# Mutating a nanobody against a DUF2147 protein

The target was a DUF2147 domain-containing protein from Alphaproteobacteria.

Target sequence: MRHLSFCLAPLMVLNASPAYADSAHVGSEHIKGQWARDDGRSRVEISRCGDDWCAVNLWIKPGTKDEKAGDVLIMTLKPEGDKSLSGSAYDPQRKLTYSIRIKTGAEVMTTEGCFLGLFCRSVQWSRL

Starting nanobody, numbered sequentially along the chain: EVQLVESGGGLVQAGGSLRLSCVASGIDVSKNVMAWYRQPPGNERDWVATIYKDFIAYADSVKGRFTVSRDNAKNTLYLQMNSLEPEDTATYYCWDKFSKIWGQGTLVTVSS

Here is the predicted structure of the unmutated complex.
Amino acid sequence: MRHLSFCLAPLMVLNASPAYADSAHVGSEHIKGQWARDDGRSRVEISRCGDDWCAVNLWIKPGTKDEKAGDVLIMTLKPEGDKSLSGSAYDPQRKLTYSIRIKTGAEVMTTEGCFLGLFCRSVQWSRL
Amino acid sequence: EVQLVESGGGLVQAGGSLRLSCVASGIDVSKNVMAWYRQPPGNERDWVATIYKDFIAYADSVKGRFTVSRDNAKNTLYLQMNSLEPEDTATYYCWDKFSKIWGQGTLVTVSS
């Protein structure tokens, strides 16, 4: 059920070390590119949008409710290790914000979105 | 009140080019998630491109042929369409994802 694909966590407090602004770009560039959801339900493209990251639905499996191609998720992310990012994700279509954690390798990415800090969904992606 | 007005559509031969404009009022195109969609005759609206700040993404069917840009001083979005194909025939709409406002559309007809 895709109706629960978004998690909300608007009260996140950023505890990142005081790094220079440009150092976040180096640690997070691994998420850039095109990704296919491993269950075959969507493809997305991720790239920078200002100081944030944007993910756009390139394609959504027909019959999916409440998502369409062209929808954007705006992610404010900070590095939390070598290939791990965390922060918040804003869905402008639903006007909802949730917490997100991303762990990425060269060919595989795992995203975890959490609603109210209690219900989390993990999704695995393959680089295209 | 938000208003989006598309223009620049018309009849063009396959392989040709057109430039569409979307003039916005009541919103700031530089701060909003803006998109182009198109509706082919008898079909549903299809996504074409999305722009937000320095982020721009395109549907696979137009990538490499279409370019989105904007002029923030004129509060205007552009769609440059090159190497047009008959399958590009549609009414083209500009869209503001935050307010969910559509423009009135501009018709593009590509003849073979």

Structures and outcomes alike were computed rather than measured, so every statement about binding is a prediction.

## CDR2 and the target's cysteine patch

The first candidate combined K53H and F55I. The binder's Lys53 had rested on target Cys49, while its Phe55 covered target Ser47, Cys49, Cys54 and Val56. With these mutations, the binder was predicted to rank far below the parent sequence, here the starting design. No reliable pose emerged, so neither mutation could be singled out.

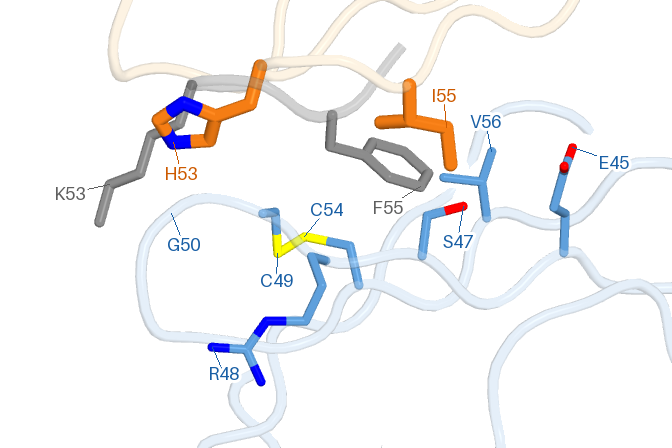
K53H and F55I near target Cys49, Cys54 and Val56, with old side chains gray, new ones orange and target residues blue. Only one of the repeated predictions is pictured each time, with dashes for its possible hydrogen bonds; the text goes by what most predictions agree on, which may be fewer bonds.

T50I and Y52E replaced a threonine hydrogen-bonded to the backbone of target Gly70 and a tyrosine lying against target Cys49, Cys54 and Ile74. The mutations severely compromised predicted affinity and left the binding mode uncertain. Losing the threonine hydroxyl or putting a carboxylate on a nonpolar patch could each have been costly.

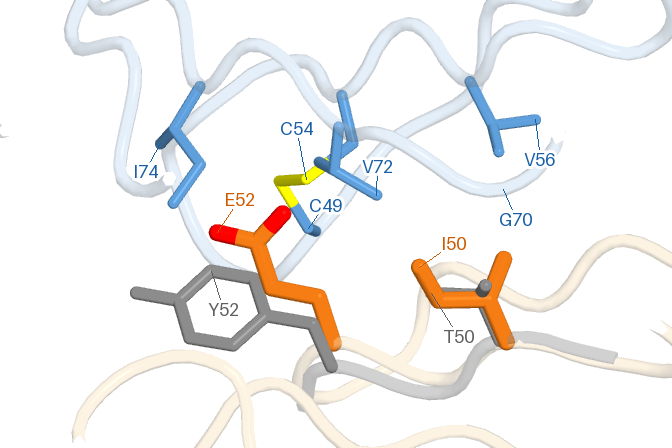
T50I and Y52E, overlaid on the parent's pose, near target Gly70, Cys49, Cys54 and Ile74.

F55V and F98R removed two binder rings, one on the target's cysteine patch and one on its Pro92. Recognition was expected to deteriorate sharply. There was no dependable pose to inspect, though valine may have been too short to cover the patch.

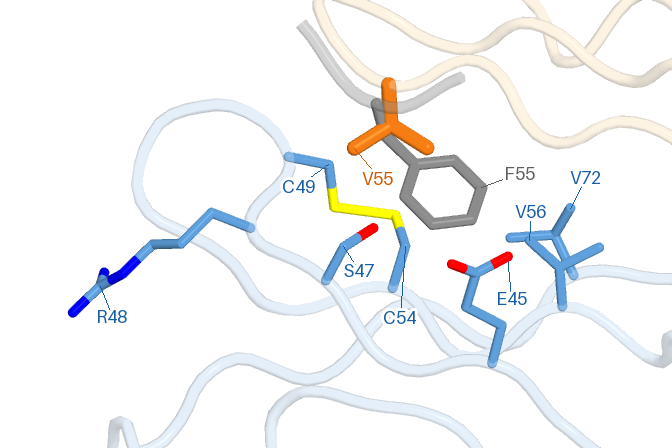
F55V beside target Ser47, Cys49, Cys54 and Val56.

Next came D54W with F98D. The binder's Asp54 had touched target Cys49 and hydrogen-bonded to the backbone of target Gly50, while its Phe98 met target Pro92. This candidate likely ranked far below the parent sequence. It could not be placed with confidence, which left the cause open.

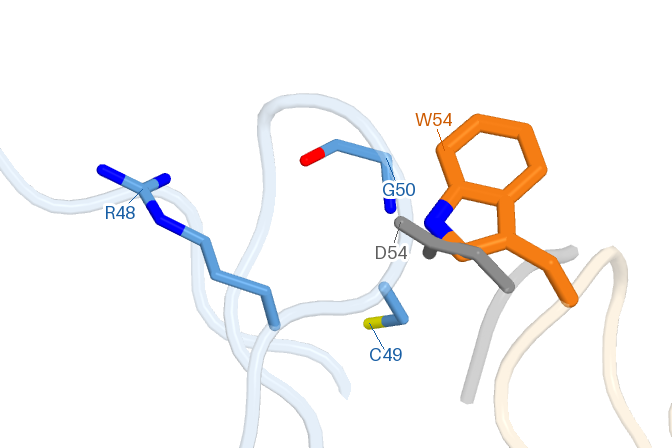
D54W beside target Arg48, Cys49 and Gly50.

Y52W alone enlarged the ring lying on target Cys49, Cys54 and Ile74. The mutation lowered predicted affinity. The tryptophan kept two of those partners but lost target Cys54, and the binder's Phe55 lost target Ser47. The indole probably fitted less snugly and disturbed its neighbor.

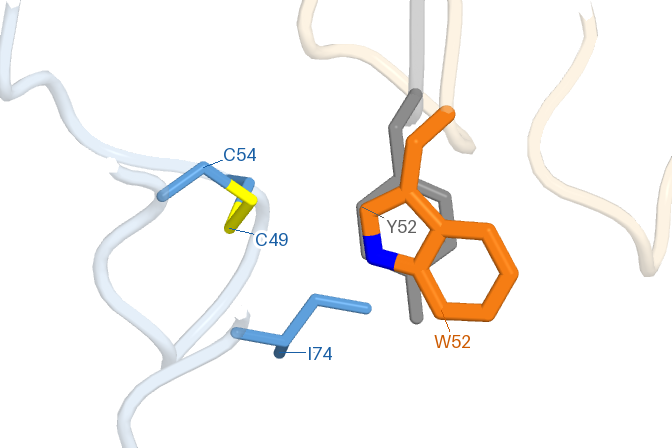
Y52W against target Cys49, Cys54 and Ile74.

Y52F and K53E took the hydroxyl off that same ring and reversed the charge resting on target Cys49. Modeled recognition worsened. The binder's Phe52 retained all three contacts, whereas its Glu53 only grazed target Cys49 and Gly50. A glutamate near target Asp52 may have been unfavorable, although the missing hydroxyl could also have mattered.

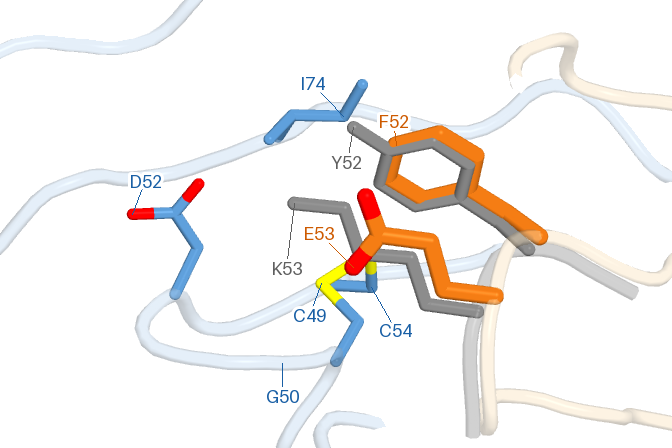
Y52F and K53E near target Cys49, Asp52, Cys54 and Ile74.

## The strand surface and the Pro92 loop

A57V and F98N changed an alanine on target Val56 and the phenylalanine on target Pro92. With this pair, the binder was predicted to rank far above the parent sequence, and both mutations were carried forward. Its Val57 reached target Glu45 as well as Val56, its Asn98 only brushed target Pro92 and Lys95, and its Asp60 lost a salt bridge to target Arg43. Valine plausibly filled spare room over the strands, but the two contributions were not separated.

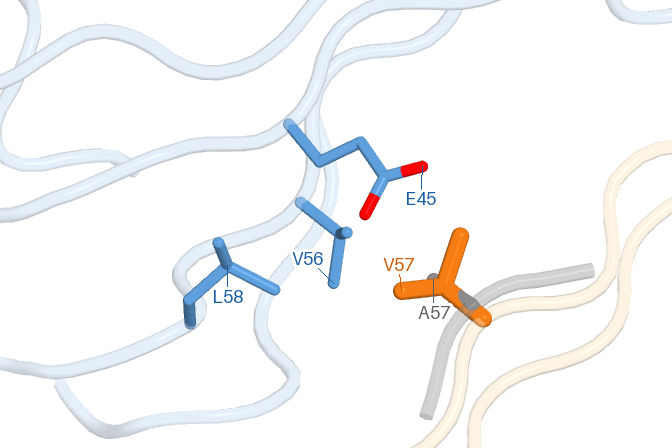
A57V beside target Glu45, Val56 and Leu58.

D54W was then made alone, replacing the aspartate by the backbone of target Gly50. The mutation cut predicted affinity drastically, and no trustworthy pose remained. Tryptophan was therefore enough to do the damage, perhaps because this spot could not accommodate its bulk.

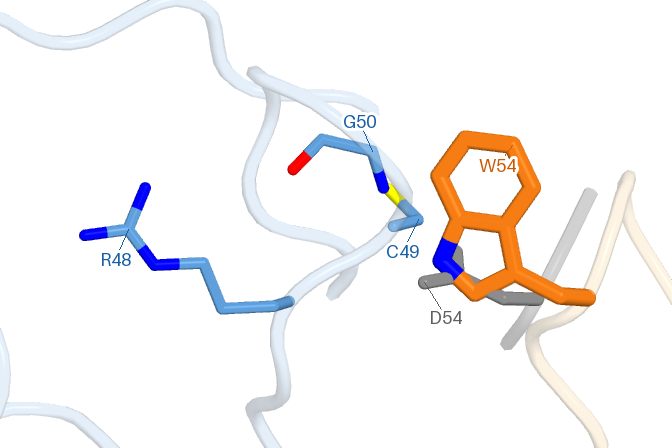
D54W next to target Arg48, Cys49 and Gly50.

V33P and N98D altered a CDR1 valine on target Val72 and the asparagine skimming target Pro92 and Lys95. Recognition was predicted to improve, making this the parent sequence. The binder's Pro33 spanned target Val72 and Pro92, while its Asp98 hydrogen-bonded to target Tyr90 and, through its backbone, to target Lys95. Its Lys53 settled against target Cys49, and its Lys97 traded a salt bridge with target Asp71 for contact with target Val72. Broader nonpolar packing, the new hydrogen bonds or both may have helped.

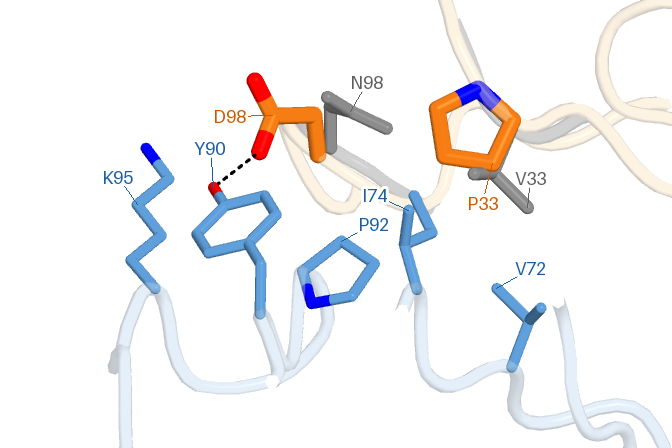
V33P and N98D among target Val72, Tyr90, Pro92 and Lys95.

Y52G and F55L replaced both CDR2 rings covering target Cys49 and Cys54. The resulting binder likely ranked far below the parent sequence, and its position on the target was unresolved. Glycine, lacking a side chain, presumably left part of the patch bare and loosened the loop.

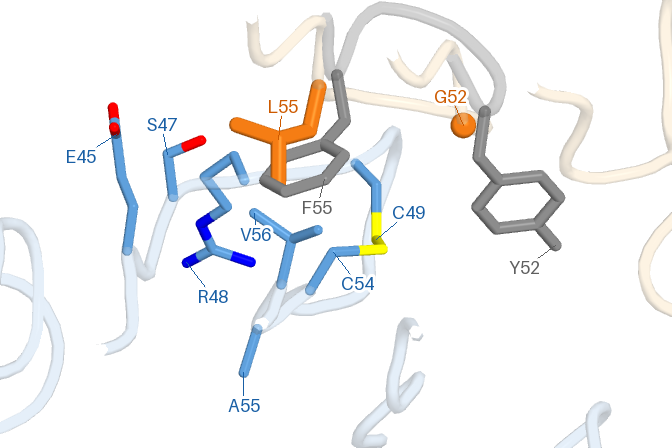
Y52G and F55L, overlaid on the parent's pose, near target Ser47, Cys49, Cys54 and Val56.

K97T shortened a CDR3 lysine that had hydrogen-bonded to the backbone of target Gly70 and leaned on target Val72. The mutation boosted predicted affinity and was kept. The binder's Thr97 lay against target Pro92 and Gln93, and its Thr50 gained contact with target Val72, although its Asp98 lost the bond to target Tyr90. A compact, neutral side chain may have seated more easily, particularly as the lysine had started out near the like charge of target Lys68.

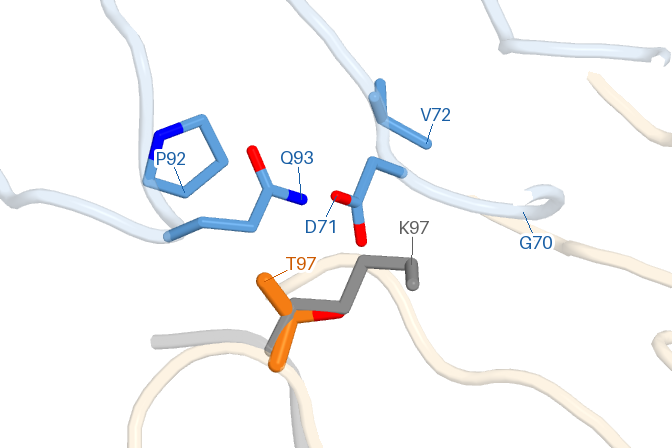
K97T near target Gly70, Val72, Pro92 and Gln93.

## CDR1 and the flanking loops

P33D and K53V replaced the proline, by now touching target Val72, Ile74 and Pro92, and the lysine on target Cys49. Predicted recognition deteriorated greatly, with no convincing pose. Burying an aspartate among three nonpolar residues seemed a likely penalty, though the valine could have contributed.

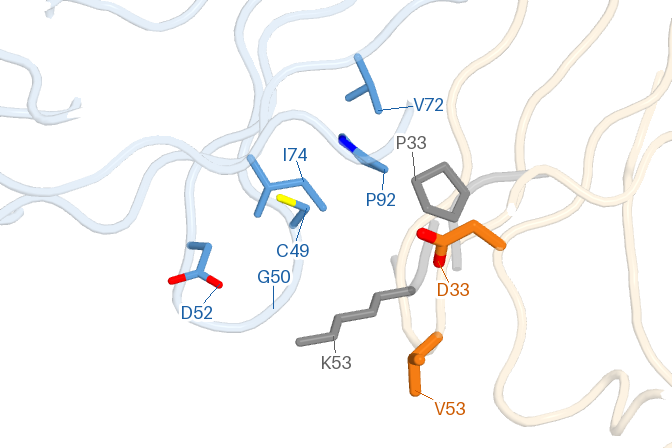
P33D and K53V near target Val72, Ile74, Pro92 and Cys49.

V29I and D98N changed a valine with no lasting target contact and the aspartate whose backbone bonded to target Lys95. This candidate likely ranked alongside the parent sequence and was not adopted. The binder's Ile29 found no stable partner either, and its Asn98 kept the backbone bond, suggesting that the charge was dispensable.

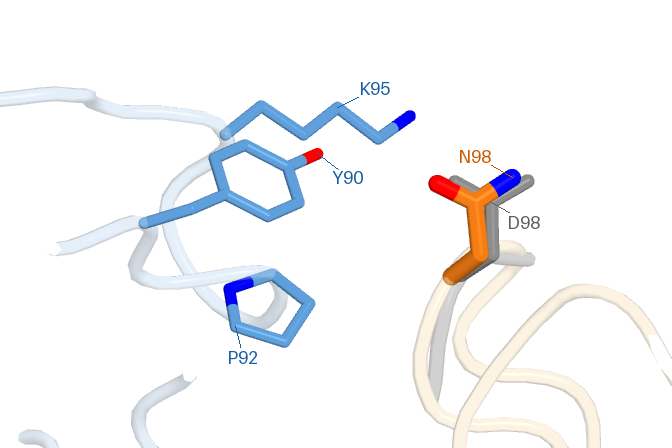
D98N beside target Tyr90, Pro92 and Lys95.

## The CDR2 and CDR3 contacts

F55L and D98R exchanged the ring on target Ser47, Cys49, Cys54 and Val56 and that same aspartate by target Lys95. The mutations spared predicted affinity, and the parent sequence stayed. The binder's Leu55 held all those contacts except Val56, while its Arg98 only skimmed target Pro92 and Lys95. Its Lys53 gained a salt bridge to target Asp52 as its Thr50 lost target Val72. Leucine apparently supplied enough nonpolar surface here, pointing to glycine as the main problem in the earlier Y52G and F55L pair.

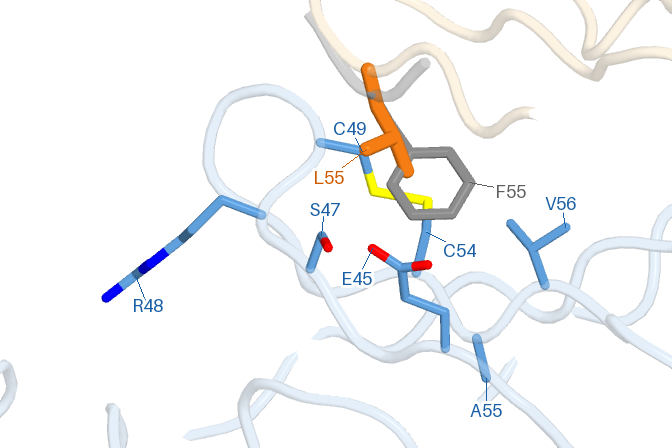
F55L against target Ser47, Cys49, Cys54 and Val56.

V57A and T97Q altered the valine on target Glu45 and Val56 and the threonine on target Pro92 and Gln93. Recognition was expected to continue essentially unaltered, and neither was retained. The binder's Ala57 scarcely reached its partners, but its Gln97 added contacts with target Asp71 and Val72, including a hydrogen bond to the latter's backbone. Its Trp102 met target Lys68, while its Thr50 lost target Val72 and its Lys100 lost a bond to the backbone of target Gln93. Gains and losses may have canceled.

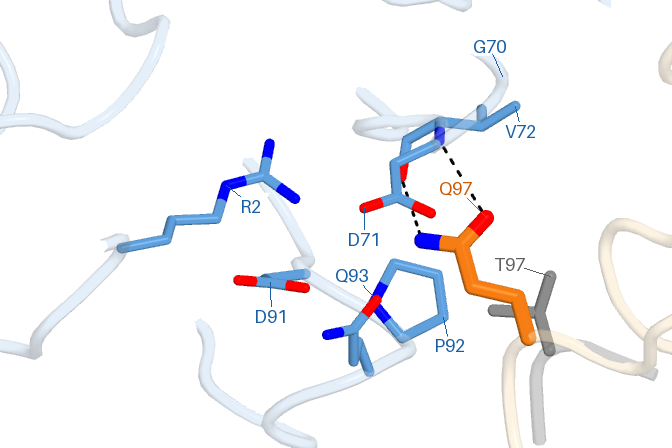
T97Q among target Asp71, Val72, Pro92 and Gln93.

D54S and F55I replaced the aspartate bonded to target Gly50 and the ring over the target's cysteines. With these, the binder was predicted to rank level with the parent sequence, which again stayed. Its Ser54 preserved the hydrogen bond, its Ile55 touched only target Cys49 and Cys54, and its Thr50 lost target Val72. A small polar residue and a branched hydrophobe seemed sufficient. That cast suspicion on K53H in the first candidate, although the backgrounds differed.

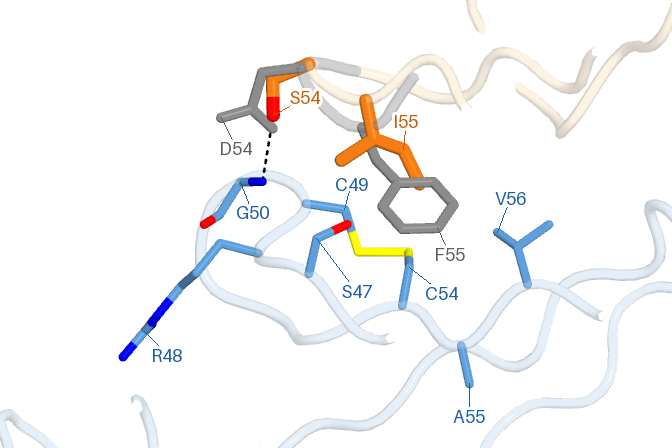
D54S and F55I near target Cys49, Gly50 and Cys54.

## The whole interface

The best design carried V33P, A57V, K97T and F98D. It had a confidently modeled interface and was predicted to bind far better than the start.

Final sequence: EVQLVESGGGLVQAGGSLRLSCVASGIDVSKNPMAWYRQPPGNERDWVATIYKDFIVYADSVKGRFTVSRDNAKNTLYLQMNSLEPEDTATYYCWDTDSKIWGQGTLVTVSS

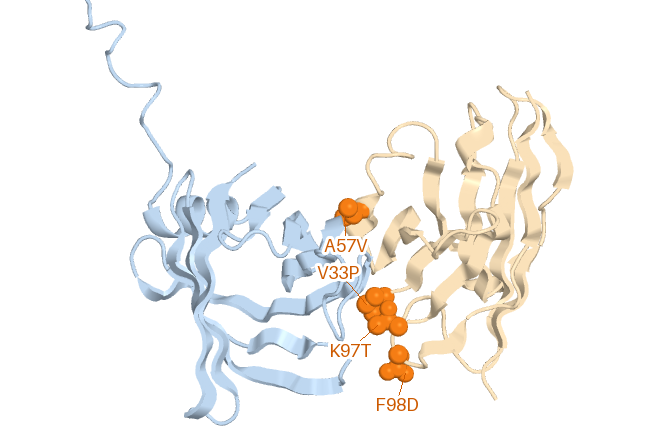
The final complex, with the target pale blue, the binder pale orange and side chains that differ from the start as orange spheres.

The predictions favored nonpolar cover for the target's strands. The binder's Tyr52 and Phe55 lay over target Cys49 and Cys54, its Val57 on target Val56, and its Pro33 across target Val72, Ile74 and Pro92. Tyrosine was preferred at binder position 52, whereas 55 tolerated leucine or isoleucine in later pairs. The binder's Tyr37, Trp47, Trp95 and Lys100 also made contacts but were never varied.

Along the target's backbone and loops, the models favored modest polar side chains: binder Thr50 by target Gly70, aspartate or serine at binder 54 by target Gly50, and neutral threonine, or possibly glutamine, at binder 97 by target Pro92 and Gln93. Binder position 98 accepted polar residues of either charge or none.

The predictions argued against tryptophan at binder positions 52 and 54. On the weaker evidence of paired mutations, they also disfavored glycine or glutamate at 52, aspartate at 33, and replacing the binder's Lys53.